Side-chain replacements in a minibinder against a DUF7352 protein

This site on a DUF7352 domain-containing protein from Bacillota mixes nonpolar side chains with exposed loop backbone and polar groups. A binder has to cover the greasy surface while supplying hydrogen bonds to the polar atoms it takes out of water.

Target sequence: MRTIYKYPLETADTQIIEVPGIFGFGNSFNKQFLCIDVQYGAPCLWCVVDTDSKQKRKIKLRIVGTGNPMPEFLGNEDYLGSYQLLEGQFVGHIFVEDIIEE

Starting minibinder, 91 residues: GEVEVVELDGKRLYLEVEEEEEEGEEEERVFIYLQGPEDAVPAVVYDKNGHFVEQSSSEEALRLVRRNSVPLQIIAVQFYKKFLKKKKKKQ

The binder meets the site with a helix and a loop. On the helix, V70, Q73 and I74 surround target F90, while V77 and Q78 reach target Q89 and L86, respectively. In the loop, H51 and F52 lie along target T66 to P69. All structures and binding effects here are computed predictions, not measurements.

Each round is compared with the parent sequence, the best design so far, and replacements are carried forward only when they improve on it. Residues belong to the binder unless labelled as the target's.

1. F52M in the loop and K81E on the helix leave predicted affinity about the same. Methionine keeps the backbone hydrogen bond to target G67 and the packing against target N68 and P69. E81 hydrogen-bonds to target Q89, which lysine only grazes, but S69 loses its bond to target N68, possibly offsetting the gain.

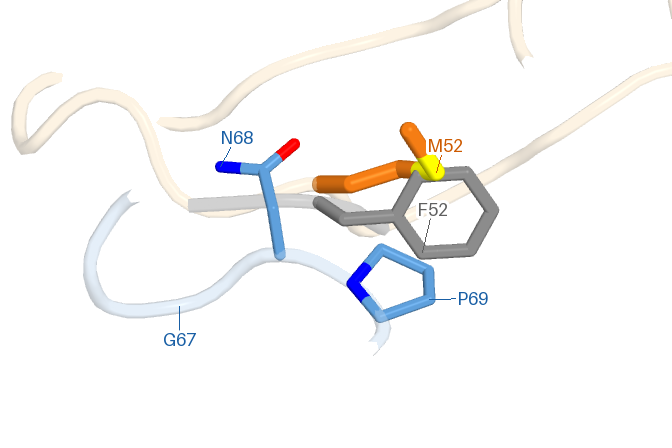
F52M beside target G67, N68 and P69, with the old side chain gray, the new one orange and target residues blue. Here and below, any dashes link polar atoms that lie close in one sampled model; the description keeps to bonds found in a majority of the models.

2. The helix replacements R67Q, I74V and Q78E are predicted to diminish binding. Valine, a carbon shorter than isoleucine, still meets target F90 but no longer reaches target T11. Positions 67 and 78 keep their contacts, while target N68 trades packing with F52 for a bond to the S69 backbone. Looser packing at 74 is a plausible cause, though it is not isolated.

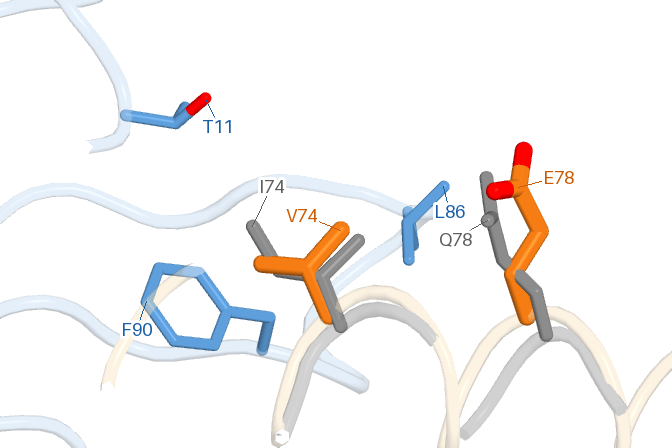
I74V and Q78E with target T11, L86 and F90.

3. R66Q and R67L make little difference to expected binding. Both helix positions only skim target D13, before and after. Removing their positive charges near this carboxylate has no evident cost, suggesting that neither arginine supplies an important attraction.

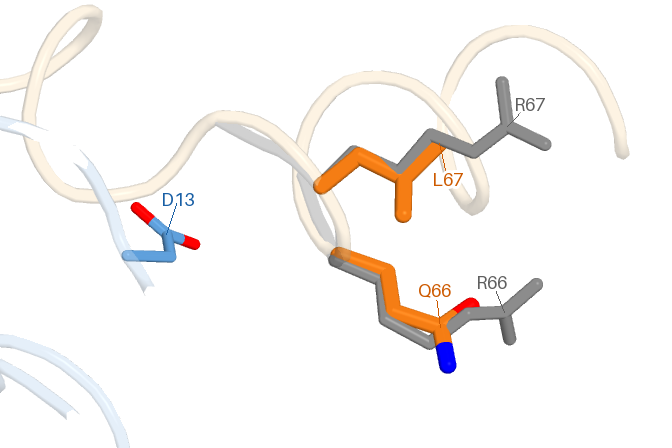
R66Q and R67L near target D13.

4. With S69M, V70R and Q73S, predicted affinity is far lower. The variant has no reliable placement, so only the old contacts can inform us. V70 nestles among target T11, A12, D13, I63 and F90, a setting that probably cannot accept a long, charged arginine. Methionine also removes the S69 hydroxyl, and serine may be too short to make the hydrogen bonds of Q73.

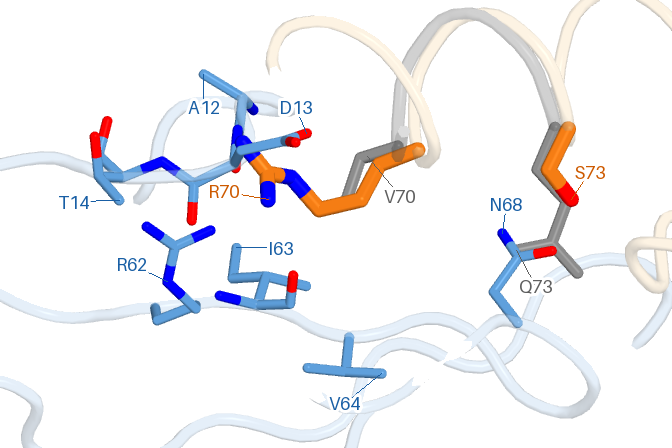
V70R and Q73S laid onto the parent pose, with target A12, D13, I63 and N68 among the residues drawn.

5. Pairing F52M with K81R leaves predicted binding essentially unchanged. Arginine forms a salt bridge with target E87, bonds to the backbone of target L86 and rests against target Q89. Meanwhile, target N68 loses contact with positions 52 and 69 and gains it with G50 and Q73. The richer network at 81 yields no net benefit in this combination.

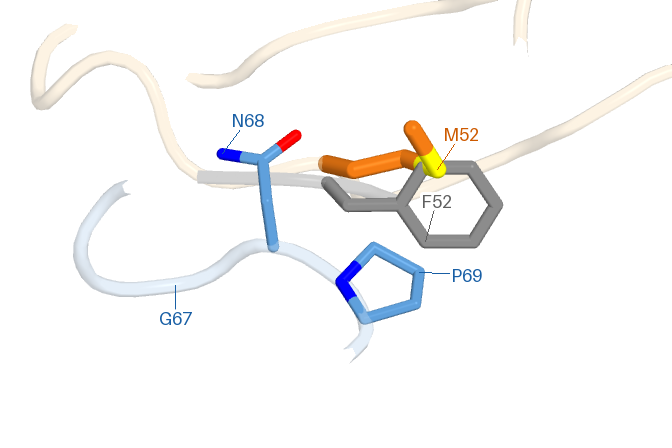
F52M with target G67, N68 and P69.

6. F52L and Q73L are expected to hurt binding. L73 still touches target F90, but without an amide it cannot hydrogen-bond to the target's T66 backbone or N68, and it leaves target G65. L52 keeps its backbone bond but stops packing against target N68. The loss of polar partners at 73 seems the likelier cost.

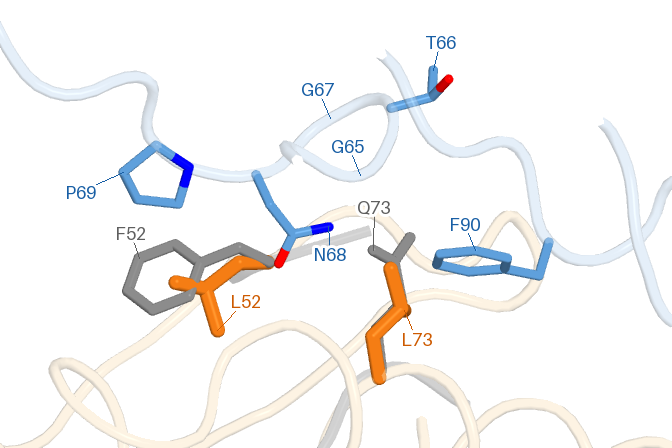
Q73L and F52L with target G65 through P69 and F90.

7. Together, Y46I, F52V and R67L are predicted to diminish binding sharply. Strand position 46 loses a marginal contact with target N68, and L67 stays peripheral. The backbone at 52 switches from target G67 to target N68, while Q73 lets go of target G65 and T66. Branched side chains at 46 or 52 may shift the loop and disturb the neighboring helix contacts.

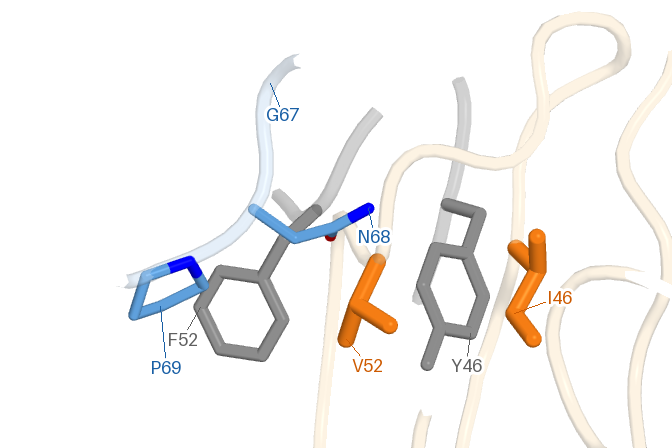
F52V and Y46I with target G67, N68 and P69.

8. Y46N, R66E and I74D give a much lower predicted affinity. No dependable bound arrangement emerges. In the parent sequence, Y46 and R66 hardly meet the target, whereas I74 lies against target T11 and F90. Burying a carboxylate there would be costly, although the other replacements may contribute.

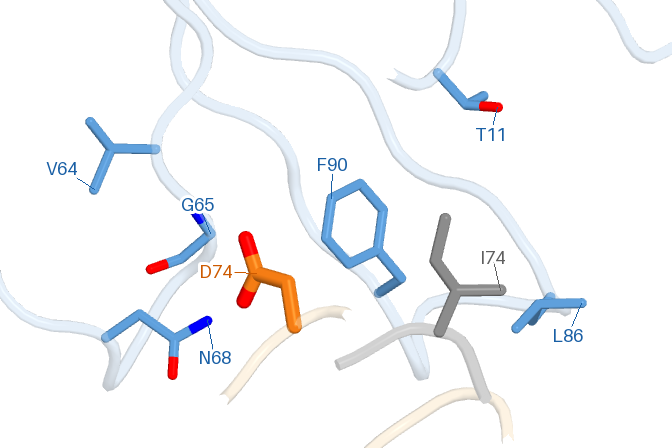
I74D laid onto the parent pose, with target residues including T11, L86 and F90.

9. V77I and K81Q, a helical turn apart, are predicted to boost binding. Where valine meets only target Q89, the larger isoleucine also covers target L86 and F90, plausibly burying more nonpolar surface. Q81 packs against target Q89 and hydrogen-bonds to it. Target N68 gains a bond to the S69 backbone and loses its packing with F52. Both replacements enter the parent sequence.

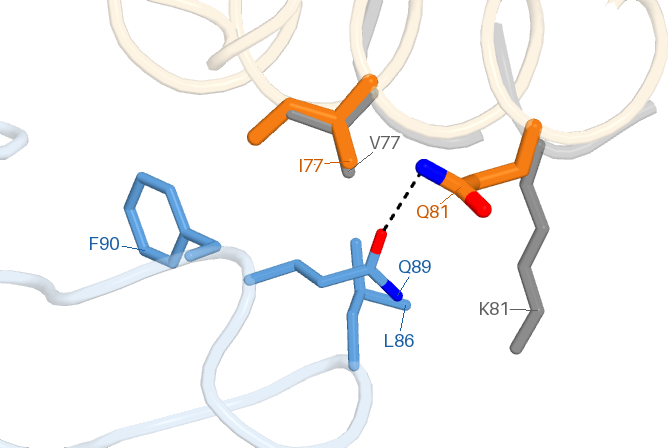
V77I and K81Q with target L86, Q89 and F90.

10. F52G and I77V are expected to hurt binding. Glycine preserves the backbone bond to target G67 but has no side chain to lay against target P69. Valine retains target L86 and Q89 while falling short of target F90. Each replacement removes nonpolar contact, so either could account for the decline.

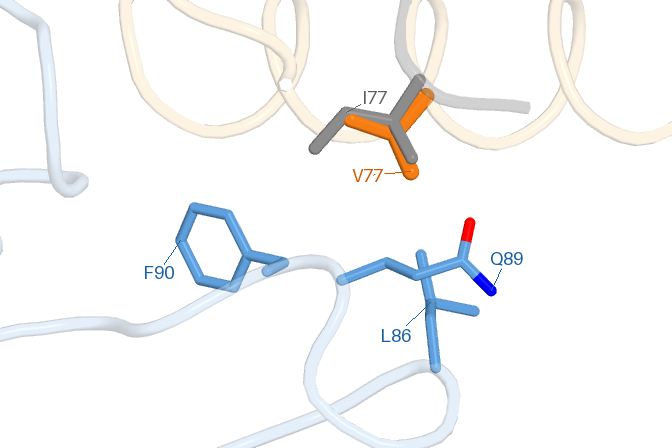
I77V with target L86, Q89 and F90.

11. With R67M, N68A and Q73K on the helix, predicted affinity is far lower. The model cannot settle the binder on the target. Binder R67 and N68 only brush target D13, so suspicion falls on position 73, where lysine would bring a charge beside target F90 and, unlike glutamine, could not accept a hydrogen bond.

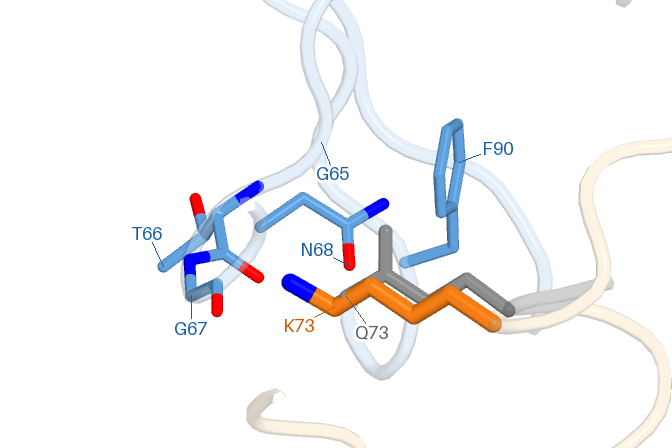
Q73K laid onto the parent pose, with target G65 through N68 and F90.

12. F52M, R67K and Q81R are expected neither to help nor to hurt. M52 and K67 reproduce the earlier contacts. R81 keeps its hold on target Q89 and adds bonds to the target's L86 backbone and E87 carboxylate. As in round 5, these bring no overall gain, perhaps because water competes well for such groups.

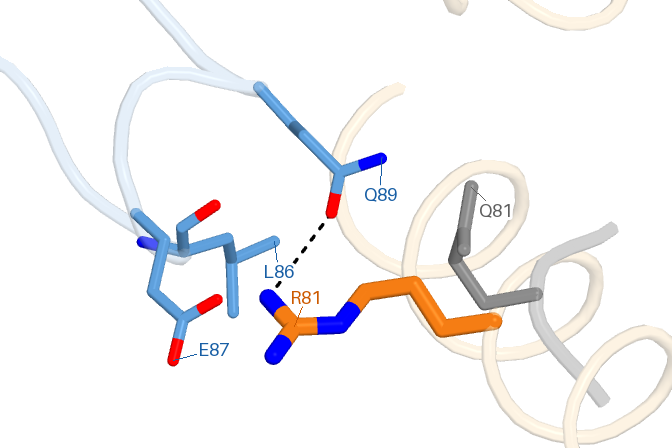
Q81R with target L86, E87 and Q89.

13. After F52W, R67G and Q78M, predicted affinity stays roughly level. Tryptophan engages target G67 and P69 as phenylalanine does, finding no new partner for its larger ring. M78 takes over the contact with target L86, and G67 remains at the margin. A new bond from the binder's N68 backbone to target D13 brings no evident advantage.

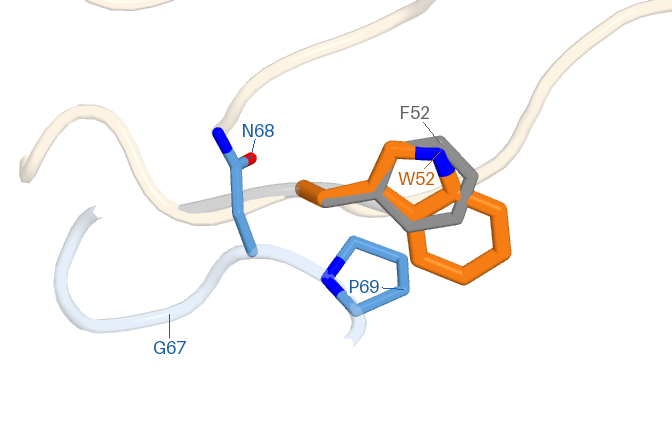
F52W with target G67, N68 and P69.

14. F52E, R66K and I77T are predicted to diminish binding. Threonine, smaller and more polar than isoleucine, loses target F90, echoing round 10. E52 keeps the loop contacts and gains a backbone bond to target N68 as S69 loses one, while K66 stays peripheral. Reduced cover at 77 or a charge beside target P69 could be responsible.

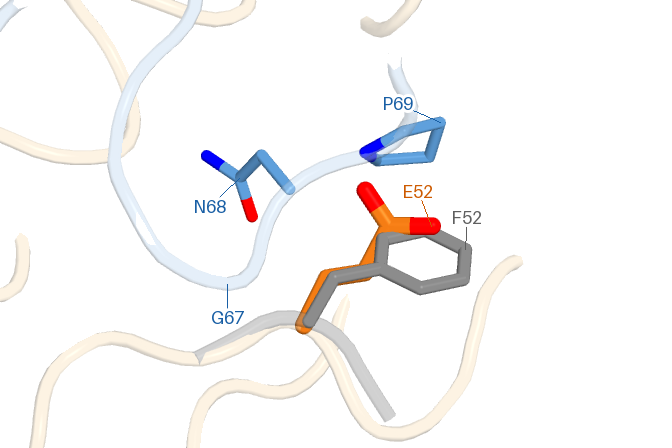
F52E with target G67, N68 and P69.

15. R66W, I75L and Q81R are expected to help binding. Arginine at 66 scarcely meets target D13, but tryptophan spreads against target R62, P71 and F73, all suitable partners for a broad aromatic ring. Position 75 makes no lasting contact, and R81 again engages target L86, E87 and Q89. Since earlier variants with R81 are neutral, W66 is the likeliest contributor, though it is not tested alone. All three join the parent sequence.

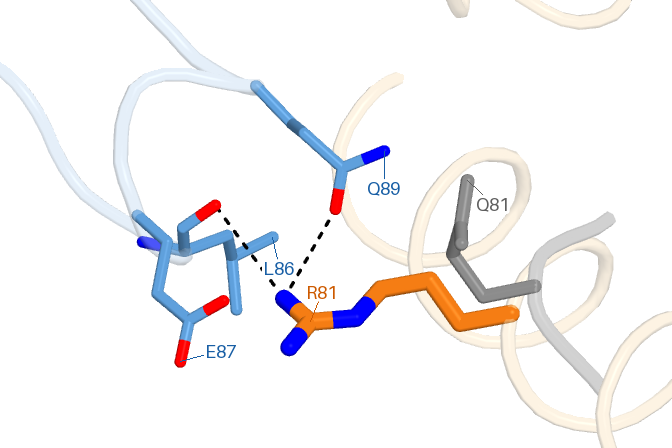
Q81R with target L86, E87 and Q89.

16. With E22D and F52M, predicted affinity is lower. Strand position 22 has no stable contact with the target in either form, and M52 preserves the interactions with target G67 and P69. The contacts do not explain this result, particularly as F52M appears in earlier neutral variants.

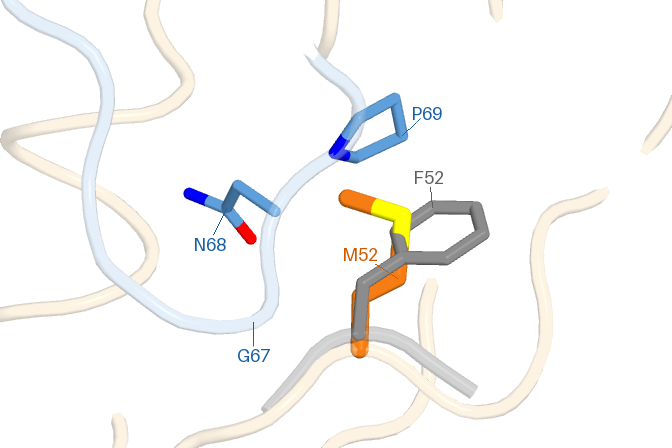
F52M with target G67, N68 and P69.

17. P71Q, Q73W and I77N are expected to hurt binding severely. No trustworthy complex is obtained. Tryptophan probably crowds the space where Q73 bonds to target T66 and N68, and asparagine would put a polar amide against target L86 and F90. Replacing binder P71, which lightly touches target T11 to D13, may also alter the local helix geometry.

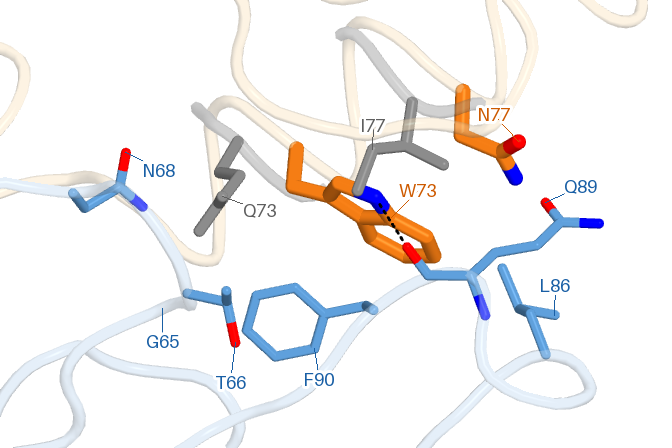
Q73W and I77N laid onto the parent pose, with target G65, T66, N68, L86, Q89 and F90.

18. Q35D, N68H and K90Q have no appreciable effect on predicted binding. Loop position 35 and helix position 90 form no persistent target contacts, and H68 grazes target D13 just as asparagine does. These positions seem tolerant because they contribute little to the interface.

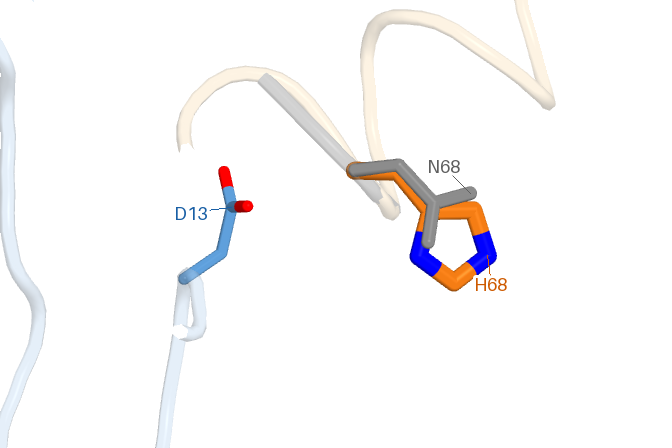
N68H near target D13.

19. E19L, Q55A and Q78L leave expected affinity much as it is. Strand positions 19 and 55 do not engage the target, and L78 sits against target L86 as glutamine does. W66 slips away from target R62. As in round 13, a greasier residue at 78 shows no clear advantage.

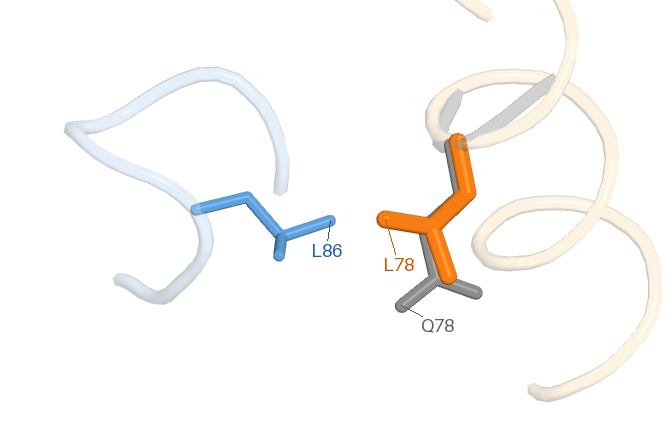
Q78L with target L86.

The best design overall comes from round 15. It carries R66W, I75L, V77I and K81R relative to the start, and its predicted affinity is higher, with a confidently modelled interface.

Final sequence: GEVEVVELDGKRLYLEVEEEEEEGEEEERVFIYLQGPEDAVPAVVYDKNGHFVEQSSSEEALRLVWRNSVPLQILAIQFYRKFLKKKKKKQ

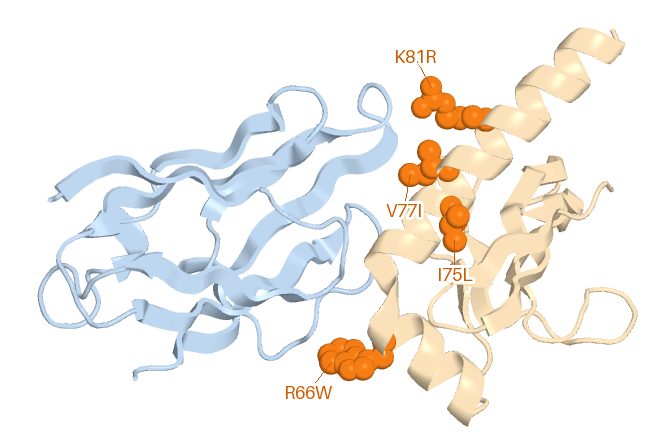
The whole final complex, with the target pale blue, the binder pale orange and side chains that differ from the start as orange spheres.

The predictions favor a helix that surrounds target F90 with branched nonpolar side chains: valine at 70 and isoleucine at 74 and 77. Among them, glutamine at 73 supplies hydrogen bonds to target T66 and N68, with S69 bonding nearby. A large aromatic residue at 66 appears to extend the interface to target R62, P71 and F73. Arginine at 81 complements target E87 and Q89, although its separate benefit is unproven.

In the loop, the models favor keeping the backbone bond from position 52 to target G67, with a sizeable nonpolar side chain such as phenylalanine over target P69. Binder positions 67, 68 and 78 appear more permissive. The changes to avoid, all inferred from combined replacements, are charge at 70, 73 or 74, loss of the amide at 73, shorter or more polar residues at 74 and 77, and small or acidic residues at 52.